A leucine on a loop of the target, a bacterial T9SS type A sorting domain-containing protein, stood out in this site: both chains of the starting antibody Fv touched it. Beside it ran strands bearing polar and charged side chains. All structures here were generated by a model, and effects on binding were predicted by scoring them, not measured.

Target sequence: MKRLESYHLSQNYPNPFNPCTEISYHLPKPSFVTLKVYDVLGREMMTLVNEKKPAGTYKINLNALGLESGIYFYQLKTEDFTEKKKMILLK

Starting Fv: VH: EVQLVESGGGLVQPGGSLRLSCAASGFNFKEYVMHWVRQAPGKGLEWVASIAPYRQKAYYADSVKGRFTISADTSKNTAYLQMNSLRAEDTAVYYCARSPPTPGLDYWGQGTLVTVSS VL: DIQMTQSPSSLSASVGDRVTITCRASQSILHFLAWYQQKPGKAPKLLIYSADELESGVPSRFSGSRSGTDFTLTISSLQPEDFATYYCQQSYGRSITFGQGTKVEIK

Folding the sequences together gives this model.
């Protein structure tokens, strides 16, 4: 596997999910990371990461027990990077 | 600091009722799932119920469904377990625990003993 | 419900030994598996979450791994303070299931 030289946010797996899914991301350098989940109206539903992390690849397990079926977005944000992806919860 | 303090345990006769409380502090209560897990004397851990306080969405083990009700009051940062139609096999230490959306049950209370006997 | 079959039910080992405890899930749970340590009279303590992630403050001699539906907790060099009962736990579905527990006794 090649070493990643840039930030990366993966599509969650499985997708659609019920109620569990995995989200991966990569940091090319130490970064203060937020990873948050939003609904289709842009309401913040939960925070998965909110801390400084060293360079590396990370996997987050999400159990969306407290959410209803629907479309959600998760957004990775650092000082130098912002990306969001859609995920589909089917209960 | 995160704290979970259970209360309300005691001795009760079969068929009786009891309400447990779990007072939470040191974290944003509505961001976590709250759980009740019990342990009968000399036995293993058994999950009882969970609630996501913001959505008031609750889930139950089959062994307690229809008899126990988990609830949460976000204004008091407190989870509750209403236990009705108690049976001898419900005798256990009842722990309250939390989980973030990602990792396991990362903080547990001290437990409160419920004894169901004649 | 997803059943977790934990083995062995108990074991005895010497300080410094490598200890391995296993759990098998009755269906796929991805990495939604945690390990707990419980000492007598105390609440359980989270050791490992997401199958292989070490909880903050837990010694590095503890590690977790997954192969399909088989999960392993390893203590690379058993210490006297590791005398306890260990539980695996799944949280993949709408229910939570614990394994039956493994009592680790120091010879």
């Amino acid at each position: 596997m090649k070493r990643l030289e840039s930030y990366h946010l993966s599509q969650n797996y499985p997708n659609p999910f019920n109620p569990c899914t995995e989200i991966s991301y990569h940091l090319p350098k130490p970064s203060f990371v937020t990873l948050k989940v939003y609904d289709v109206l842009g309401r913040e539903m939960m925070t998965l990461v909110n801390e400084k992390k060293p360079a590396g690849t990370y996997k987050i397990n999400l159990n969306a027990l407290g959410l209803e079926s629907g479309i959600y977005f998760y957004q990775l944000k650092t000082e130098d990077f912002t990306e969001k992806k859609k995920m589909i919860l089917l209960k | 600091e995160v704290q979970l303090v259970e209360s309300g345990g005691g001795l009760v006769q079969p068929g009786g009722s009891l309400r447990l409380s779990c007072a939470a502090s040191g974290f944003n209560f509505k961001e976590y799932v709250m759980h009740w897990v019990r342990q009968a004397p000399g036995k293993g851990l058994e999950w009882v119920a969970s609630i996501a306080p913001y959505r008031q969405k609750a889930y139950y083990a089959d062994s307690v469904k229809g008899r126990f009700t988990i609830s949460a009051d976000t204004s008091k940062n407190t989870a509750y377990l209403q236990m009705n139609s108690l049976r001898a096999e419900d005798t256990a230490v009842y722990y309250c625990a939390r989980s973030p959306p990602t990792p396991g049950l990362d903080y547990w209370g001290q437990g409160t003993l419920v004894t169901v006997s004649s | 419900d997803i059943q977790m079959t934990q083995s062995p039910s108990s074991l005895s080992a010497s300080v410094g030994d490598r200890v391995t405890i296993t759990c098998r899930a009755s269906q796929s749970i991805l990495h939604f598996l945690a390990w707990y340590q419980q000492k007598p009279g105390k609440a359980p303590k989270l050791l490992i979450y997401s199958a292989d992630e070490l909880e903050s403050g837990v010694p590095s001699r503890f590690s977790g791994s997954r192969s399909g539906t088989d999960f392993t907790l390893t203590i690379s060099s058993l210490q006297p303070e590791d005398f306890a009962t260990y539980y695996c736990q799944q949280s993949y579905g709408r229910s939570i299931t614990f394994g039956q527990g493994t009592k680790v006794e120091i010879k």

Numbering is sequential along each chain shown. The leucine, target Leu65, met heavy-chain Tyr59 and light-chain Arg94, while the light chain's CDR-L1 lay across the strands carrying target Glu22 and Asn61.

## Light-chain L30F

Leu30 in CDR-L1 only grazed target Tyr13, Pro14 and Glu22. With L30F, predicted affinity was lower than for the starting design, which remained the incumbent. The mutant could not be placed reliably, so no contacts explained the loss.

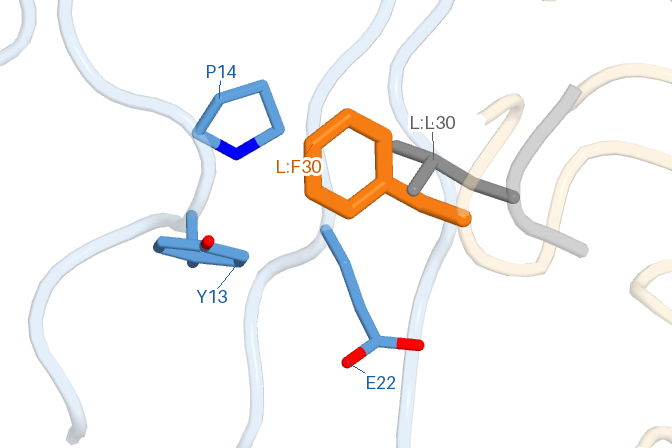
Light-chain L30F near target Tyr13, Pro14 and Glu22, with the old side chain gray, the new one orange and target residues blue. Throughout, dashed lines are the polar contacts of just the one model drawn; some don't hold up in repeat predictions, and the text doesn't count them.

## Heavy-chain P101Q

Pro101 in CDR-H3 rested against target Met46 and Leu48 and shared a backbone-to-backbone hydrogen bond with Asn63. P101Q was computed to be unfavorable. Its pose was uncertain, though losing the proline ring may have loosened the loop.

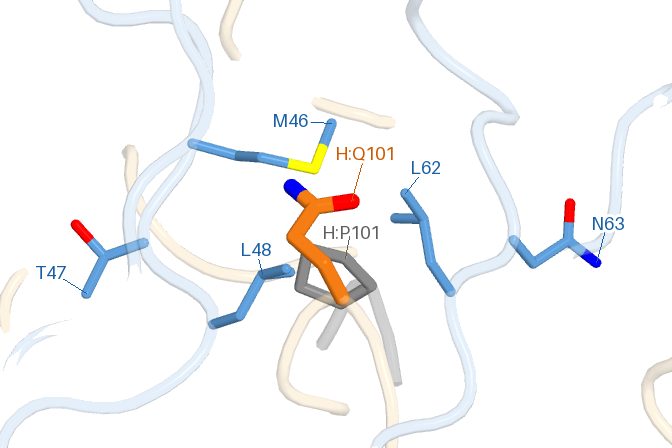
Heavy-chain P101Q beside target Met46, Leu48 and Asn63.

## Heavy-chain A52V

Ala52 in CDR-H2 scarcely reached target Gly66. A52V was predicted to strengthen binding, and this mutant became the incumbent. Valine fitted against target Leu65 and Gly66, probably filling space that alanine had left empty.

Elsewhere, light-chain Ser50 and Asp52 gained a backbone hydrogen bond and a salt bridge, respectively, to target Lys59, and the light-chain Gly93 backbone bonded to target Asn63. Heavy-chain Arg55 escaped the like charge of target Arg43, while heavy-chain Tyr59 lost its bond to target Lys91.

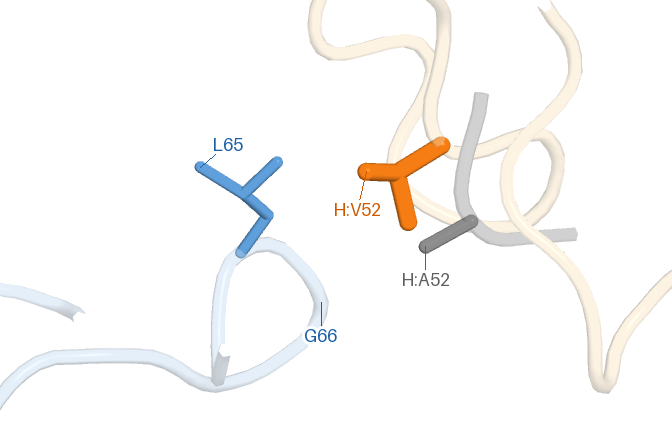
Heavy-chain A52V with target Leu65 and Gly66.

## Heavy-chain P101N

Pro101 now touched target Met46 and still bonded to the Asn63 backbone. The P101N mutant was inferior by the score. Asparagine kept the Met46 contact but lost the backbone bond, and light-chain Ser50 lost its bond to target Lys59. As with glutamine, a more flexible residue may have held the loop less well.

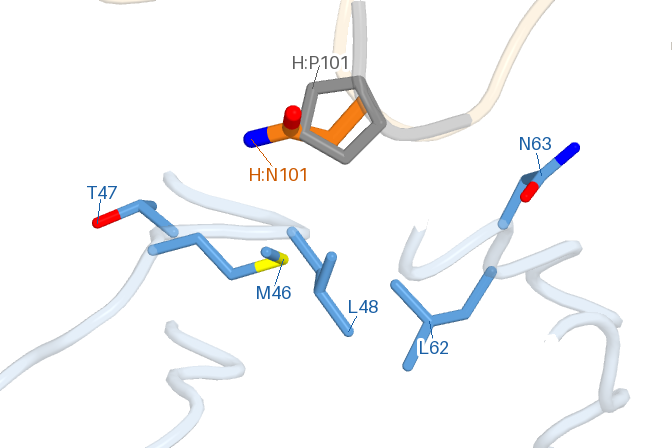
Heavy-chain P101N near target Met46, Leu48 and Asn63.

## Light-chain H31S

His31 in CDR-L1 hydrogen-bonded through its backbone to target Glu22 and Asn61, while its ring bonded to Glu22 and leaned on Glu22 and Lys59. Predicted binding was improved by H31S, which was carried forward. Serine kept those hydrogen bonds and the Lys59 contact but no longer pressed against Glu22. Its hydroxyl plausibly did the same polar job with less crowding.

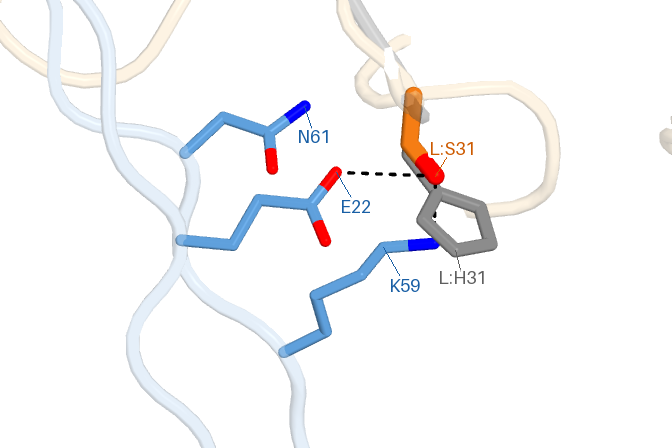
Light-chain H31S among target Glu22, Lys59 and Asn61.

## Light-chain R94Y

Arg94 in CDR-L3 hydrogen-bonded to target Asn18 and lay against Leu65. Predicted affinity was far higher with R94Y, and the mutation joined the incumbent. Tyrosine preserved the bond and spread over target Asn18, Pro19, Leu65 and Lys91. A rigid ring with a polar tip probably covered this loop surface better than a flexible, charged chain.

Heavy-chain Val33 and Thr102 also gained contact with target Leu65 and Asn61, respectively, while light-chain Phe32 lost contact with target Asn63.

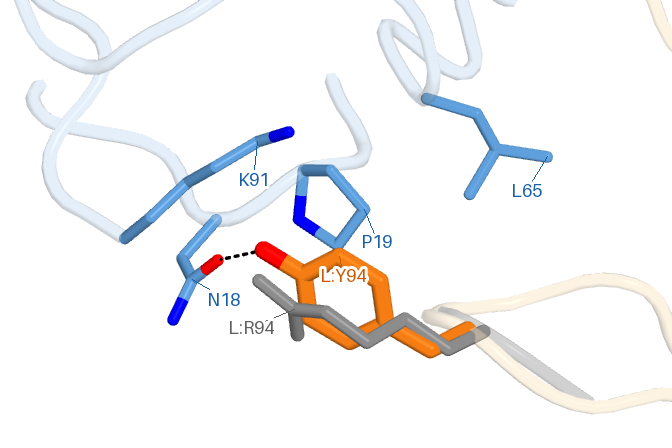
Light-chain R94Y with target Asn18, Pro19, Leu65 and Lys91.

## Heavy-chain R55N

Arg55 in CDR-H2 touched target Gly66 and hydrogen-bonded to its backbone. R55N left predicted binding essentially unchanged, so the incumbent stayed. Asparagine only brushed target Leu65, Gly66 and Glu68. Heavy-chain Tyr59 lost its bond to the target Leu65 backbone, and light-chain Tyr94 its contact with target Lys91. The contacts did not explain why these losses cost so little.

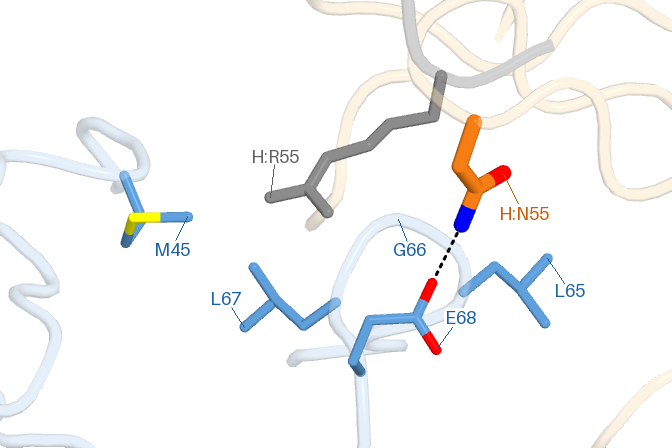
Heavy-chain R55N near target Leu65, Gly66 and Glu68.

## Light-chain L30R

Leu30 by now sat against target Glu22. L30R was computed to be about neutral and was not kept. Arginine reached target Tyr13 as well as Glu22 but formed no salt bridge, and light-chain Phe32 lost contact with target Thr21. Gain and loss may have cancelled.

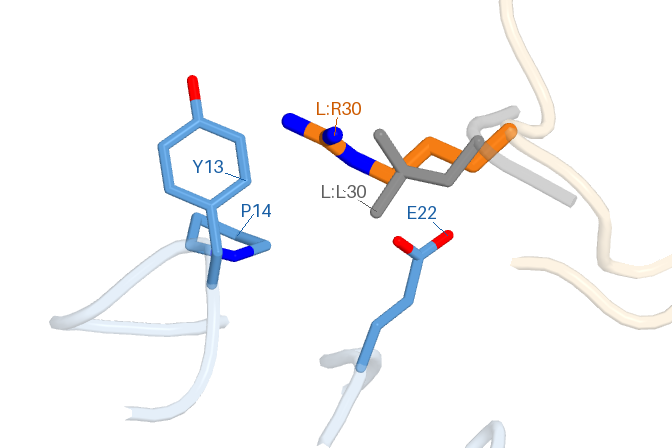
Light-chain L30R beside target Tyr13, Pro14 and Glu22.

## Light-chain L30Y

L30Y replaced the same leucine, next to target Glu22, with an aromatic residue. The mutation was predicted to weaken binding. Tyrosine left Glu22 for target Tyr13 and Pro14, and heavy-chain Pro101 regained target Leu48. Together with L30F, this suggested that a ring suited the position less well than an aliphatic chain.

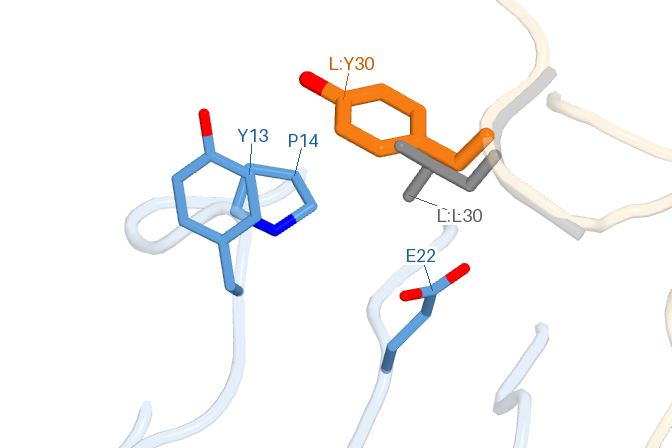
Light-chain L30Y with target Tyr13, Pro14 and Glu22.

## Light-chain S31V

In the incumbent, Ser31 bonded through its backbone to target Glu22 and Asn61, and through its hydroxyl to Glu22 and the adjacent Lys59. S31V was computed to be strongly unfavorable. Only the backbone bond to Asn61 survived, and light-chain Leu30 lost contact with target Glu22. Valine, branched and lacking a hydroxyl, probably could not satisfy these charged neighbors.

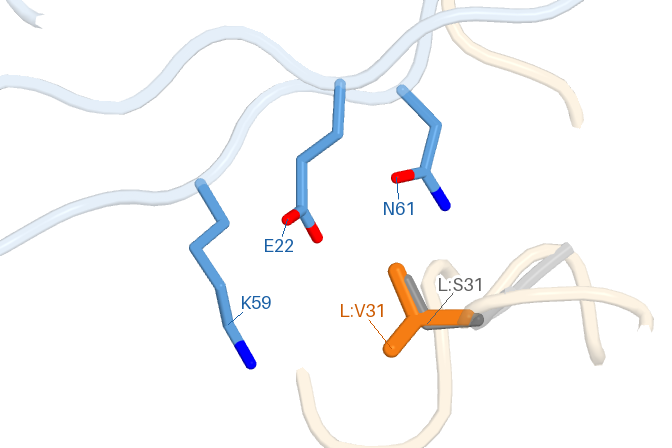
Light-chain S31V among target Glu22, Lys59 and Asn61.

## Heavy-chain R55Y

R55Y put a ring where arginine had touched and bonded to target Gly66. The mutant was about level with the incumbent by the score and was not adopted. Tyrosine bonded to the target Met45 backbone and contacted Met45, Gly66 and Leu67, while heavy-chain Lys57 also reached Gly66. Added contact brought no predicted gain, suggesting a tolerant position.

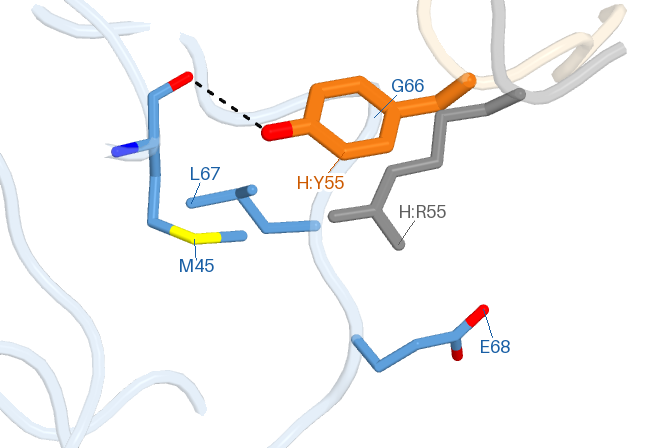
Heavy-chain R55Y near target Met45, Gly66 and Leu67.

## Heavy-chain Y59W

Tyr59 in CDR-H2 lay against target Leu65 and hydrogen-bonded to its backbone. With Y59W, predicted binding was reduced. Tryptophan kept the contact but not the bond. Light-chain Tyr94 lost target Lys91, although light-chain Phe32 regained target Asn63. R55N had caused the same losses without a penalty, so the larger ring may itself have fitted poorly.

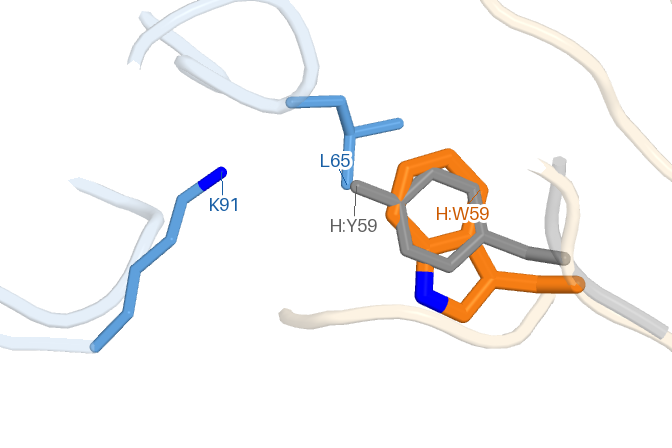
Heavy-chain Y59W beside target Leu65 and Lys91.

## Light-chain S31E

S31E placed a carboxylate where serine had linked target Glu22 and Lys59. Predicted affinity was much lower. Glutamate formed a salt bridge with Lys59 and kept the backbone bond to Glu22, but lost the one to target Asn61. It also brought its negative charge close to Glu22, a repulsion that probably helped outweigh the salt bridge.

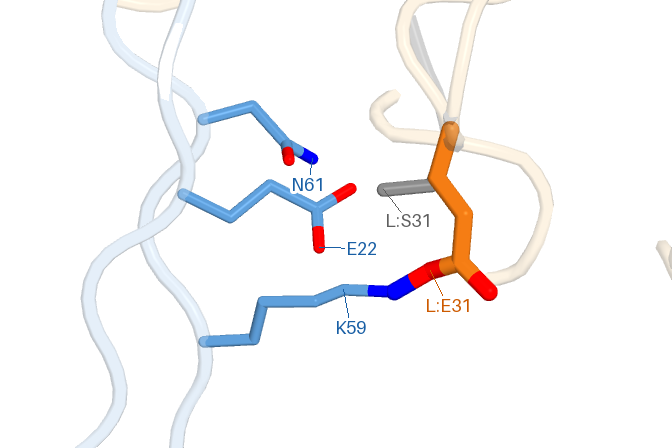
Light-chain S31E with target Glu22, Lys59 and Asn61.

## Light-chain S31N

S31N exchanged the hydroxyl between target Glu22 and Lys59 for a neutral amide. This mutant was far inferior by the score. Asparagine kept a side-chain bond to Glu22 and the backbone bond to target Asn61, but lost Lys59 and the backbone bond to Glu22. Light-chain Leu30 and heavy-chain Val33 also came away from target Glu22 and Leu65, respectively. Polarity was apparently insufficient without suitable geometry.

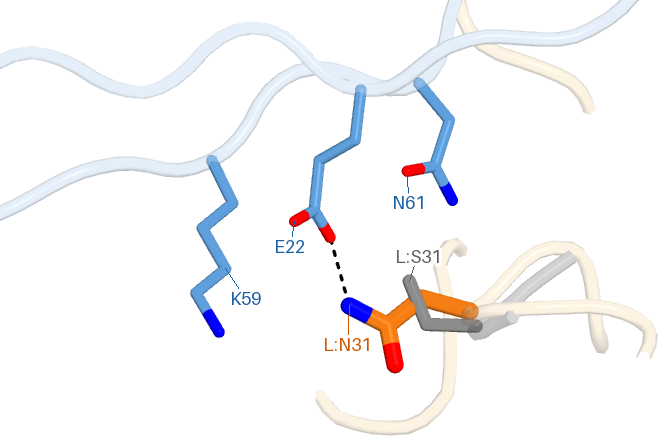
Light-chain S31N near target Glu22, Lys59 and Asn61.

## Light-chain F32E

Phe32 in CDR-L1 spanned target Cys20, Thr21, Asn61 and Leu62. F32E was predicted to weaken binding greatly. No dependable pose emerged, but a charged side chain was probably a poor substitute for a ring covering these strands.

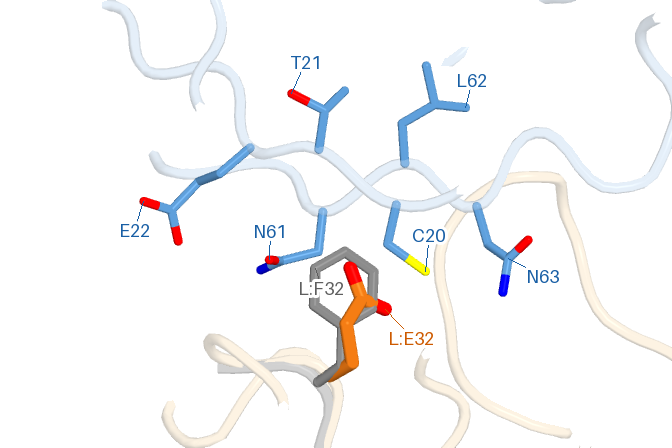
Light-chain F32E beside target Cys20, Thr21, Asn61 and Leu62.

## The resulting design

The best design combined heavy-chain A52V with light-chain H31S and R94Y. Its predicted affinity was far higher than at the start, and its interface was modelled with confidence.

Final Fv: VH: EVQLVESGGGLVQPGGSLRLSCAASGFNFKEYVMHWVRQAPGKGLEWVASIVPYRQKAYYADSVKGRFTISADTSKNTAYLQMNSLRAEDTAVYYCARSPPTPGLDYWGQGTLVTVSS VL: DIQMTQSPSSLSASVGDRVTITCRASQSILSFLAWYQQKPGKAPKLLIYSADELESGVPSRFSGSRSGTDFTLTISSLQPEDFATYYCQQSYGYSITFGQGTKVEIK

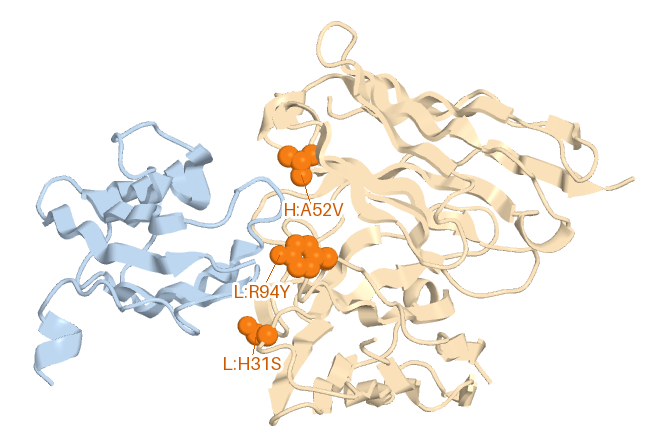
The whole final complex, with the target pale blue, the binder pale orange and side chains that differ from the start as orange spheres.

Around target Leu65, the predictions favored close, uncharged packing: tyrosine at light-chain 94, which gave the largest gain, valine at heavy-chain 52, and tyrosine over tryptophan at heavy-chain 59. Along the strands, they favored serine at light-chain 31 between target Glu22 and Lys59, phenylalanine at light-chain 32, and proline at heavy-chain 101, with backbone hydrogen bonds to target Glu22, Asn61 and Asn63 intact.

Heavy-chain 55 accepted arginine, asparagine or tyrosine about equally, and light-chain 30 accepted leucine or arginine. The predictions argued against aromatic rings at light-chain 30, amide side chains at heavy-chain 101 and, most strongly, valine, glutamate or asparagine at light-chain 31 and glutamate at light-chain 32.